Substitutions in a minibinder against a Streptomyces WXG100 protein

The target was a Streptomyces protein annotated as a WXG100 family type VII secretion target, or possibly one domain of it.

Target sequence: MARTFDELVAMQRAADRAHSRVEELRDEYGPPTRTPWTGSRNDSYESAWHTWRTLAQEVQAAITTHAAEQGTARSQVESDVKKAARHPGAGG

Starting 89-residue minibinder: MNEELEKILELLIKDKKEMSNEEKVEFAKKIKPLMGRFFVKNGIKSEEEVEEIINLAEKLMKKYGVKNERKLMFIDEALMEILEELKKQ

This is the structural model for those sequences.
Amino acid sequence: MARTFDELVAMQRAADRAHSRVEELRDEYGPPTRTPWTGSRNDSYESAWHTWRTLAQEVQAAITTHAAEQGTARSQVESDVKKAARHPGAGG
Amino acid sequence: MNEELEKILELLIKDKKEMSNEEKVEFAKKIKPLMGRFFVKNGIKSEEEVEEIINLAEKLMKKYGVKNERKLMFIDEALMEILEELKKQ
Repeated sequence: MARTFDELVAMQRAADRAHSRVEELRDEYGPPTRTPWTGSRNDSYESAWHTWRTLAQEVQAAITTHAAEQGTARSQVESDVKKAARHPGAGG
Repeated sequence: MNEELEKILELLIKDKKEMSNEEKVEFAKKIKPLMGRFFVKNGIKSEEEVEEIINLAEKLMKKYGVKNERKLMFIDEALMEILEELKKQ
């Protein structure tokens, strides 16, 4: 059974939260390409990065499947999902 | 545009080793000139466009059997720095 549009939006929001966590760590730790971070900071950043990429891959695959099942352009589904994920209160 | 981008990314990902944190500085020195020129030539200026580049790099790494998530992460870090530098201009 295919995922609904609302489920895709929830998946996208999870990926976006994971991405925000990566950005928070980057902002806290400073530019990583100029000054090496401590080992624990690198571990935390890598963990957050991996979580983001895992969730991003999952929602991208789900969008592809949903678009094929609905006969809708993948780019349109992706745009709609990302837009809804950024809108407060979407998902109801 | 995808063919040029793929060639640049292939050059970046074929370097094989796990890198120390100190080595990512030298890696960034390789990335920034190549990708900086690409960003300017193609008008890349958004975080969404950078994410699309990372998605493609990840796909290429899987295609070629390169298992080096840290390298992908360092590429993203360097690309985001390019983006921020261009926004300040």

The target site combined a helical face, where Y45, W49 and W52 lay among charged R26, E46 and R53, with a loop carrying P31, P32 and T33. The binder met it with helices 2, 3 and 4. All structures and binding effects described here were inferred by computation, and none was measured. Each candidate was made from and compared with the baseline, the best design up to that point. Substitutions always refer to the binder.

1. E69D+E81M changed helix 4, where E69 had touched target W49 and H50, and E81 target P31 and T33, with hydrogen bonds to H50 and T33. The pair left predicted affinity about the same, and the baseline stayed. D69 only grazed its partners, while M81 still leaned on T33, suggesting that neither hydrogen bond was essential.

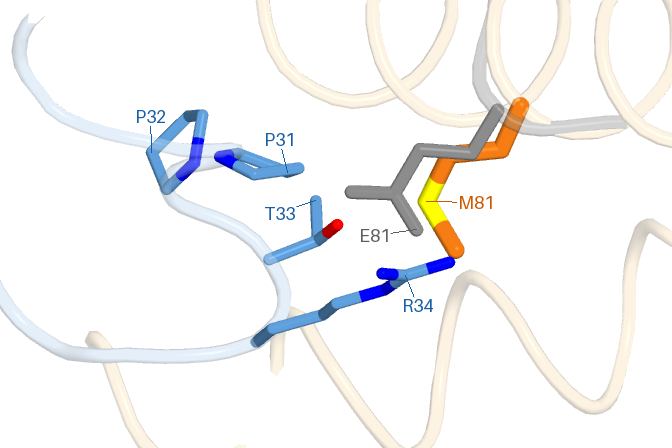
E81M near target P31, P32, T33 and R34, with the old side chain gray, the new one orange and target residues blue. In every panel, a dashed line is a polar contact in that particular model; a bond that most other predictions lack is treated as absent in the text.

2. E58L replaced a helix 3 glutamate that had formed a salt bridge with target R53 and a hydrogen bond with target Q57. As modeled, it appeared to impair binding severely and was dropped. No reliable binding pose emerged. Leucine can make neither polar interaction, which probably explained the loss.

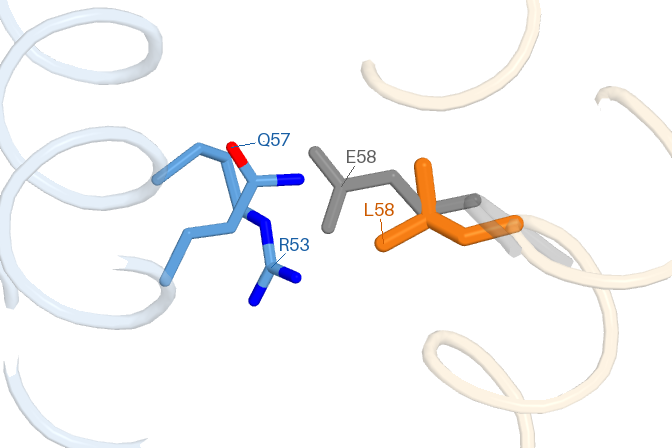
E58L beside target R53 and Q57.

3. E77K reversed a helix 4 charge that had rested against target P32 and Y45. Introducing it sharply lowered predicted affinity, so the baseline held. The binder could not be placed with confidence, and repulsion from nearby target R26 was one plausible cause.

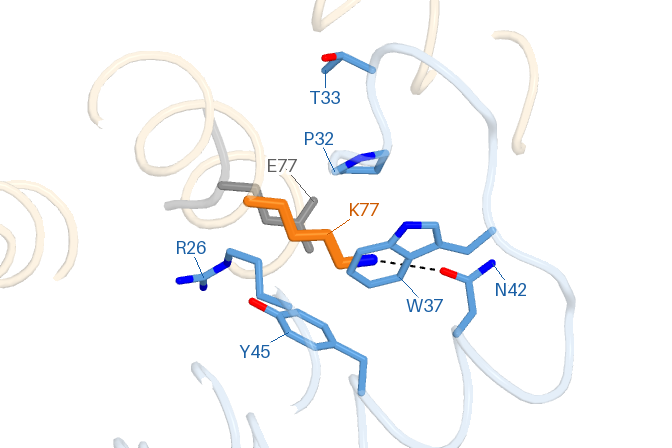
E77K among target R26, P32, W37 and Y45.

4. E18K+K88E swapped charges in a loop and in helix 4, at positions with no lasting target contact. Under this pair, predicted binding was essentially unaffected, and the baseline was kept. Neither new residue engaged the target, consistent with both lying outside the interface.

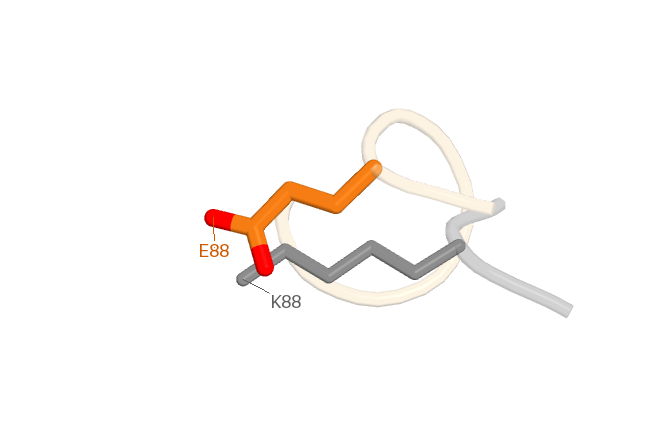
K88E, with no target residue close enough to draw.

5. E58D+E81Y shortened the partner of target R53 and Q57 and put a ring where E81 had met target P31 and T33. Much weaker binding was computed, and the candidate was discarded. It had no dependable pose. Aspartate may have been too short to preserve the contacts of E58, though the tyrosine could also have contributed.

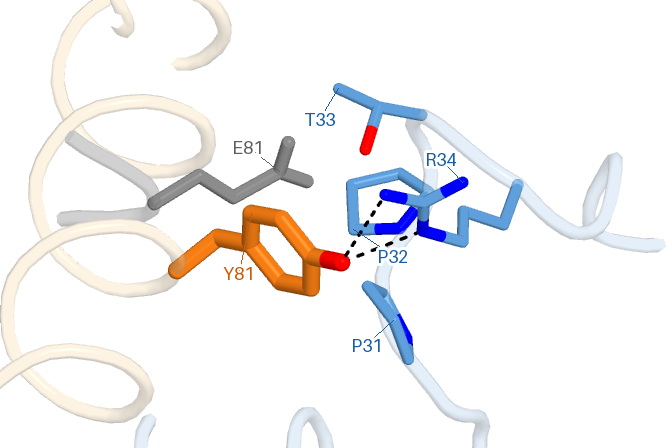
E81Y beside target P31, P32, T33 and R34.

6. A78Y enlarged a helix 4 residue that had made no regular target contact. Its predicted effect was to lower affinity, and alanine was retained. Y78 reached target T33, so an added contact did not guarantee a benefit. The ring may have crowded a loop that other binder residues already met.

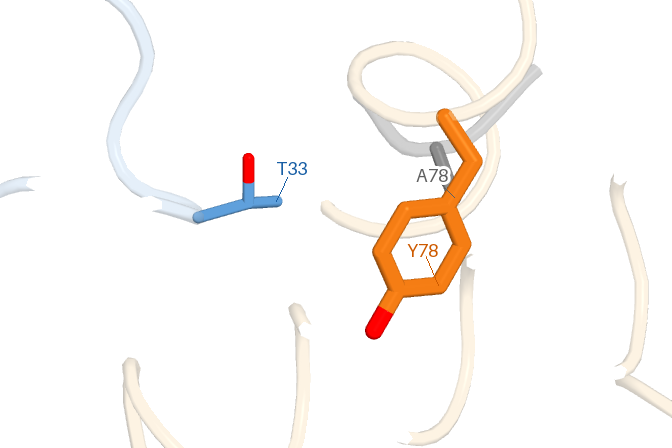
A78Y next to target T33.

7. A28S+E81N altered two neighbors of target T33, on helices 2 and 4, with E81 also having touched target P31. In the model, the pair appeared to weaken binding greatly, and it was set aside. The pose was uncertain. Since methionine had been tolerated at 81, side-chain reach might have mattered more than charge, but serine's part was not separated.

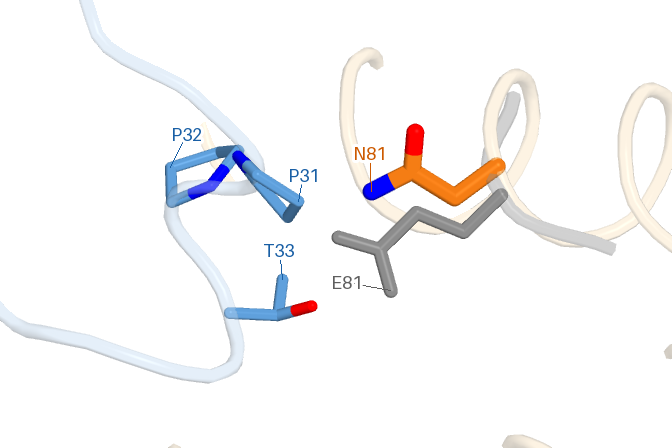
E81N laid onto the earlier design's pose, with target P31, P32 and T33.

8. V25L+R70L changed a helix 2 contact with target T33 and a helix 4 salt bridge to target E46. Introducing the leucines lowered expected affinity, and neither was kept. L25 scarcely reached T33, and L70 lay against E46 with no charge to offer. The missing salt bridge was a likely contributor.

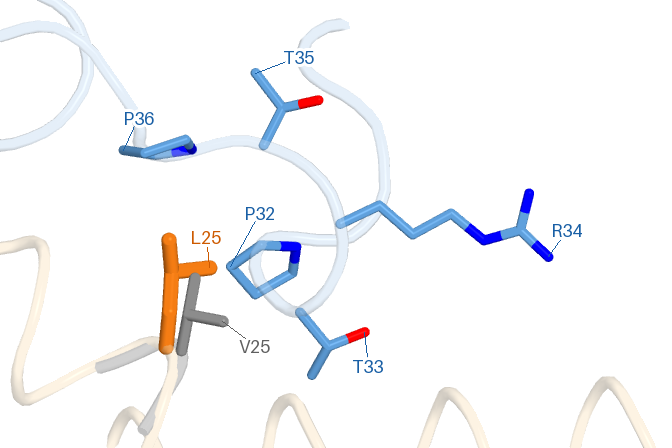
V25L along target loop residues P32 to P36.

9. E51K+R70E reversed the charges of E51, which had rested on target W52 from helix 3, and R70, the partner of target E46. Under these reversals, predicted binding was far worse, leaving the baseline in place. No trustworthy complex was obtained. E70 may have repelled target E46, and K51 may have repelled target R53.

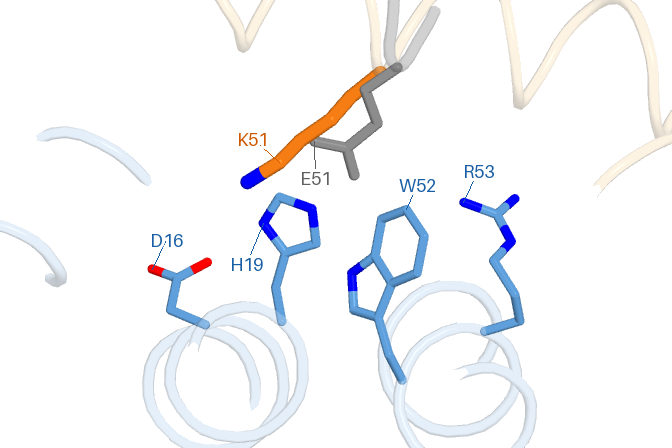
E51K with target D16, H19, W52 and R53.

10. F74Y+M80K changed helix 4, where F74 had no persistent target contact and M80 had lain against target R26. Tighter binding was computed, and this candidate became the baseline. Y74 settled on target P32, while K80 hydrogen-bonded to target H19 and formed a salt bridge with target E23. Binder E51 also paired with target R53. The added charge pairing probably helped, although neither substitution was tested alone here.

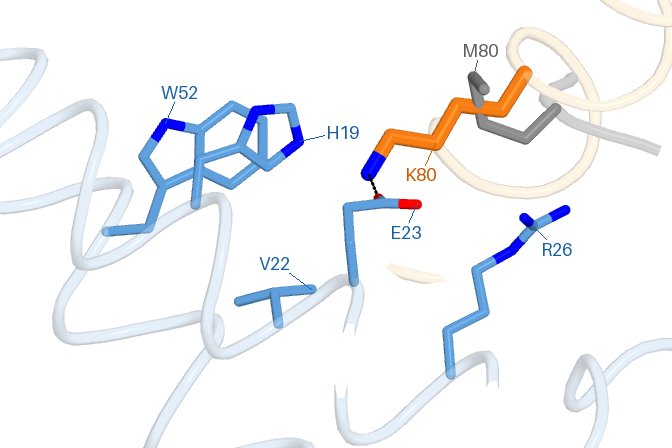
M80K near target H19, E23 and R26.

11. M73Q+K80T replaced the helix 4 methionine spanning target Y45, E46 and W49, and the lysine bonded to target H19 and E23. Together they reduced predicted affinity and were not adopted. Q73 hydrogen-bonded to E46 and kept W49 but lost Y45, while T80 merely brushed target R26. The pose shifted, bringing binder E47 and E51 near target E23 and D16, respectively. Lost packing, lost salt bridges and repulsion between acids could all have contributed.

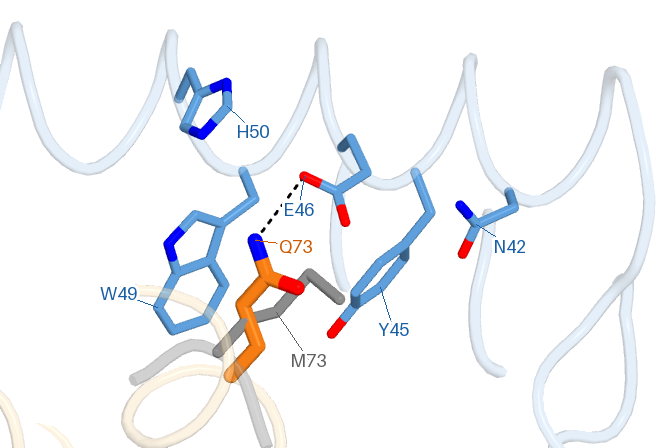
M73Q among target Y45, E46 and W49.

12. K24Y+R70K changed K24 on helix 2, which had no stable target contact in this baseline, and the arginine paired with target E46. When modeled, the pair appeared to leave binding about level, so the baseline stood. Y24 found no regular partner, and K70 preserved the salt bridge. Alongside the leucine and glutamate variants, this suggested that position 70 mainly needed a positive charge.

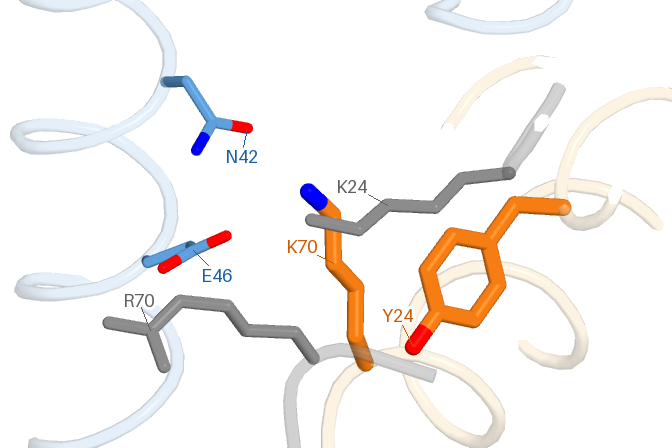
R70K and K24Y, with target N42 and E46.

13. I54V+E77L trimmed a helix 3 contact with target R53 and replaced E77, which by then touched target P31, P32 and T33 and formed a salt bridge with target R26. Introducing both raised predicted affinity, and they were carried into the baseline. V54 only skimmed target W49 and R53, while L77 nestled among target R26, P32, W37 and Y45. That largely nonpolar patch plausibly suited leucine better than glutamate or lysine, though the valine's share was unknown.

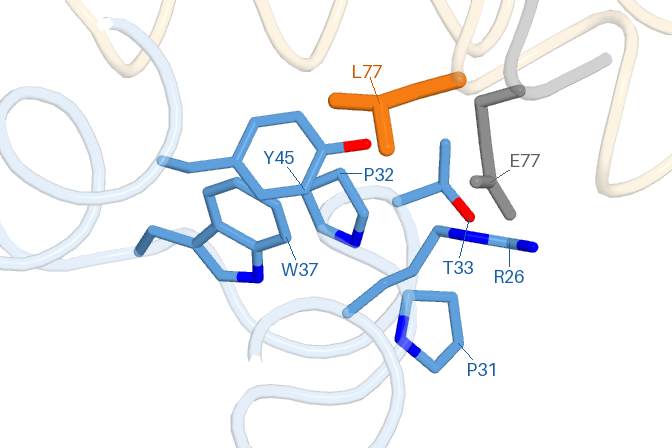
E77L among target R26, P32, W37 and Y45.

14. N55K+D76N changed N55 on helix 3, hydrogen-bonded to target R53, and D76 on helix 4, which had touched and hydrogen-bonded to target W49. Under these substitutions, modeled binding was much worse, and both were dropped. K55 bonded to target Q60 instead, and N76 stayed against W49 without the hydrogen bond. Placing lysine near R53 may have added repulsion to the cost of the lost bonds.

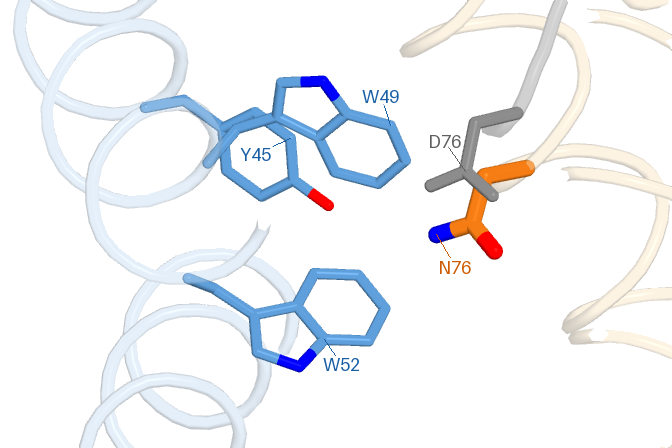
D76N beside target Y45, W49 and W52.

15. M73L+K80F replaced the methionine lying across target Y45, E46 and W49 and the lysine that paired with target E23 and touched target R26. The computation gave far weaker binding, and the baseline was unchanged. No convincing pose was found. Branched leucine may have fitted less well than flexible methionine, and phenylalanine could not supply the salt bridge.

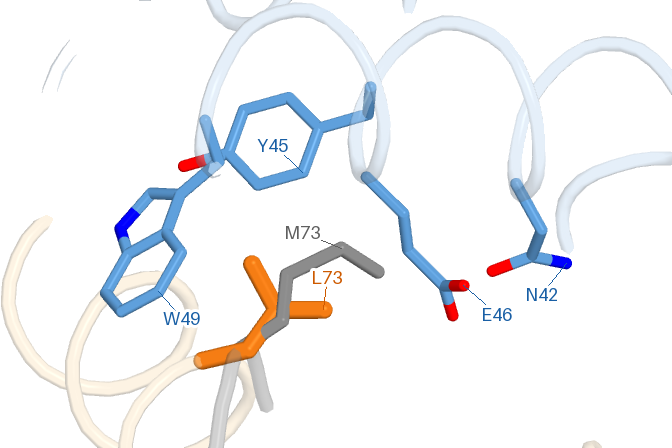
M73L near target N42, Y45, E46 and W49.

16. N55W+R70Y put aromatic rings in place of N55, bonded to target R53, and R70, which by then bridged target D43 and E46. The result was a large fall in predicted affinity, and the candidate was rejected. W55 spread over target R53, A56, Q57 and Q60, and Y70 rested on E46. Broader packing apparently did not repay the lost hydrogen bond and salt bridges.

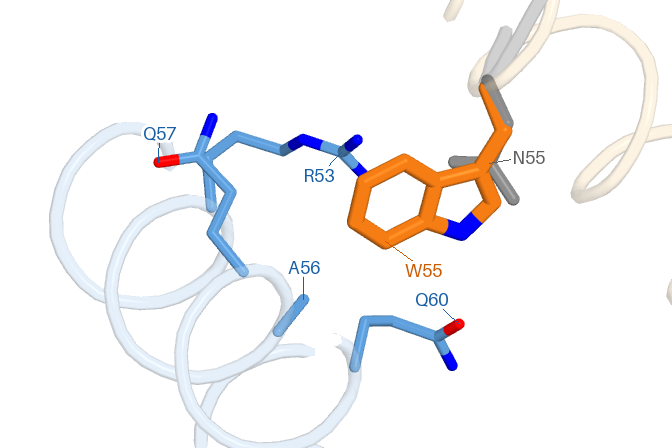
N55W with target R53, A56, Q57 and Q60, the old binder laid onto the new pose.

17. R70Y+Y74F removed the arginine bridging target D43 and E46, and the hydroxyl of Y74, a residue that had touched target P32 and hydrogen-bonded to target N42. The modeled pair appeared to damage binding heavily and was not retained. Y70 made a backbone hydrogen bond with E46, F74 hardly met target T33, and binder K80 lost its partners. A second setback with R70Y pointed toward the missing charge without isolating it.

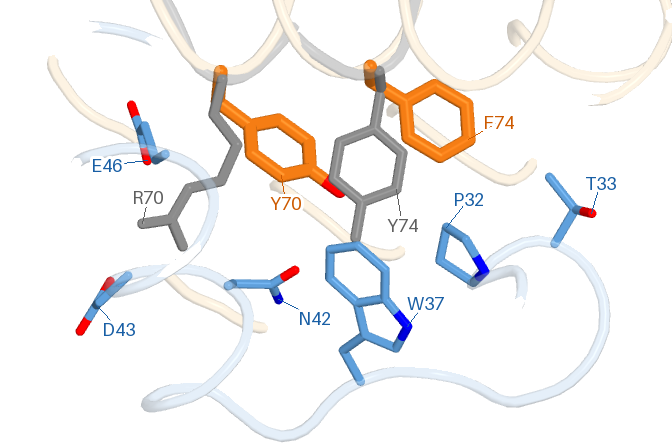
R70Y and Y74F near target P32, T33, N42, D43 and E46.

18. L72Y+M73V changed adjacent helix 4 residues that had both touched target W49, with M73 also covering target Y45 and E46. Introducing them greatly lowered expected affinity, so the baseline remained. Both new residues kept the same partners, although binder E69 lost its contact with W49 and its hydrogen bond to target H50. The contacts did not readily explain so large a drop.

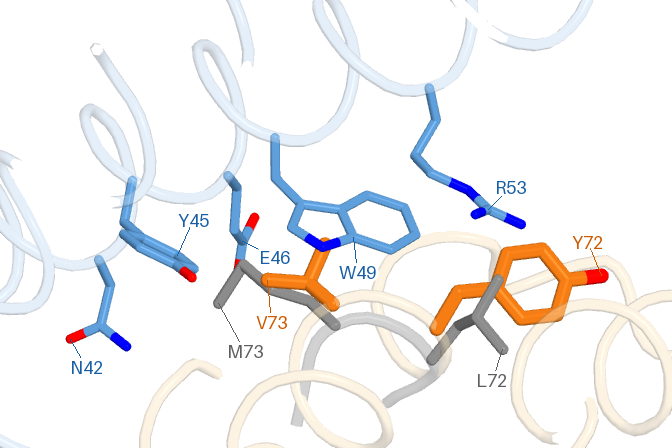
M73V and L72Y with target Y45, E46, W49 and R53.

19. D76Y replaced the aspartate that had touched and hydrogen-bonded to target W49. Under this substitution, predicted binding was better, and the candidate became the baseline. Y76 lay against target W49 and W52 and hydrogen-bonded to target H19 and E23, while binder E51 regained its salt bridge to target R53. Tyrosine probably suited the spot because its ring could meet both tryptophans while its hydroxyl reached the polar residues beyond.

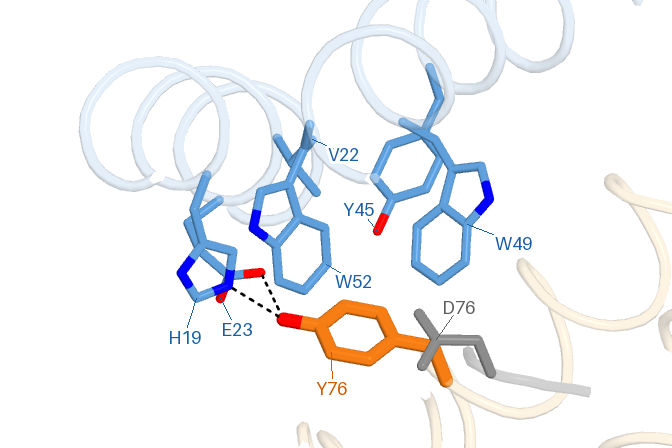
D76Y among target H19, E23, W49 and W52.

The best design overall carried I54V+F74Y+D76Y+E77L+M80K. It was predicted to bind far better than the starting design, and its interface was modeled with confidence.

Final sequence: MNEELEKILELLIKDKKEMSNEEKVEFAKKIKPLMGRFFVKNGIKSEEEVEEIVNLAEKLMKKYGVKNERKLMYIYLALKEILEELKKQ

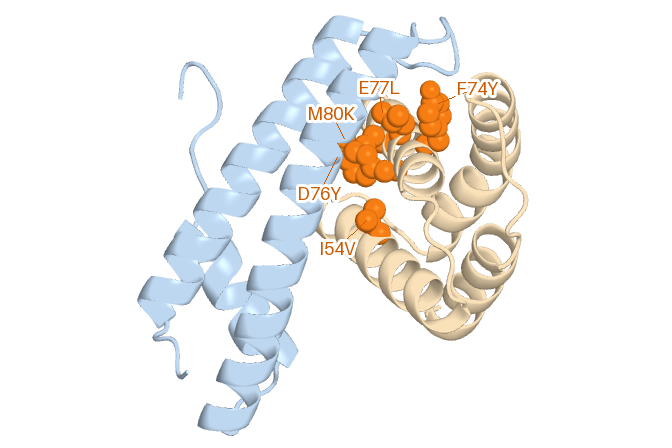
The whole final complex, with the target pale blue, the binder pale orange and side chains that differ from the start as orange spheres.

The predictions favored a binder whose helix 4 covered the target's aromatic residues and adjoining loop, with methionine at 73, tyrosine at 74 and 76, and leucine at 77. Around that core they favored complementary polar groups: a positive residue at 70 for target D43 and E46, lysine at 80 for target E23, and binder E51, N55 and E58 around target R53. Evidence was most direct for Y76, for E58 and against lysine at 77, since most other preferences came from paired substitutions.

The predictions argued against removing or reversing the charges at binder positions 58, 70 and 80, replacing M73 with glutamine or a branched residue, placing lysine or tryptophan at 55, and adding a bulky ring at 78. Extra contact appeared to help when its chemistry matched the target surface and the main charge pairs survived.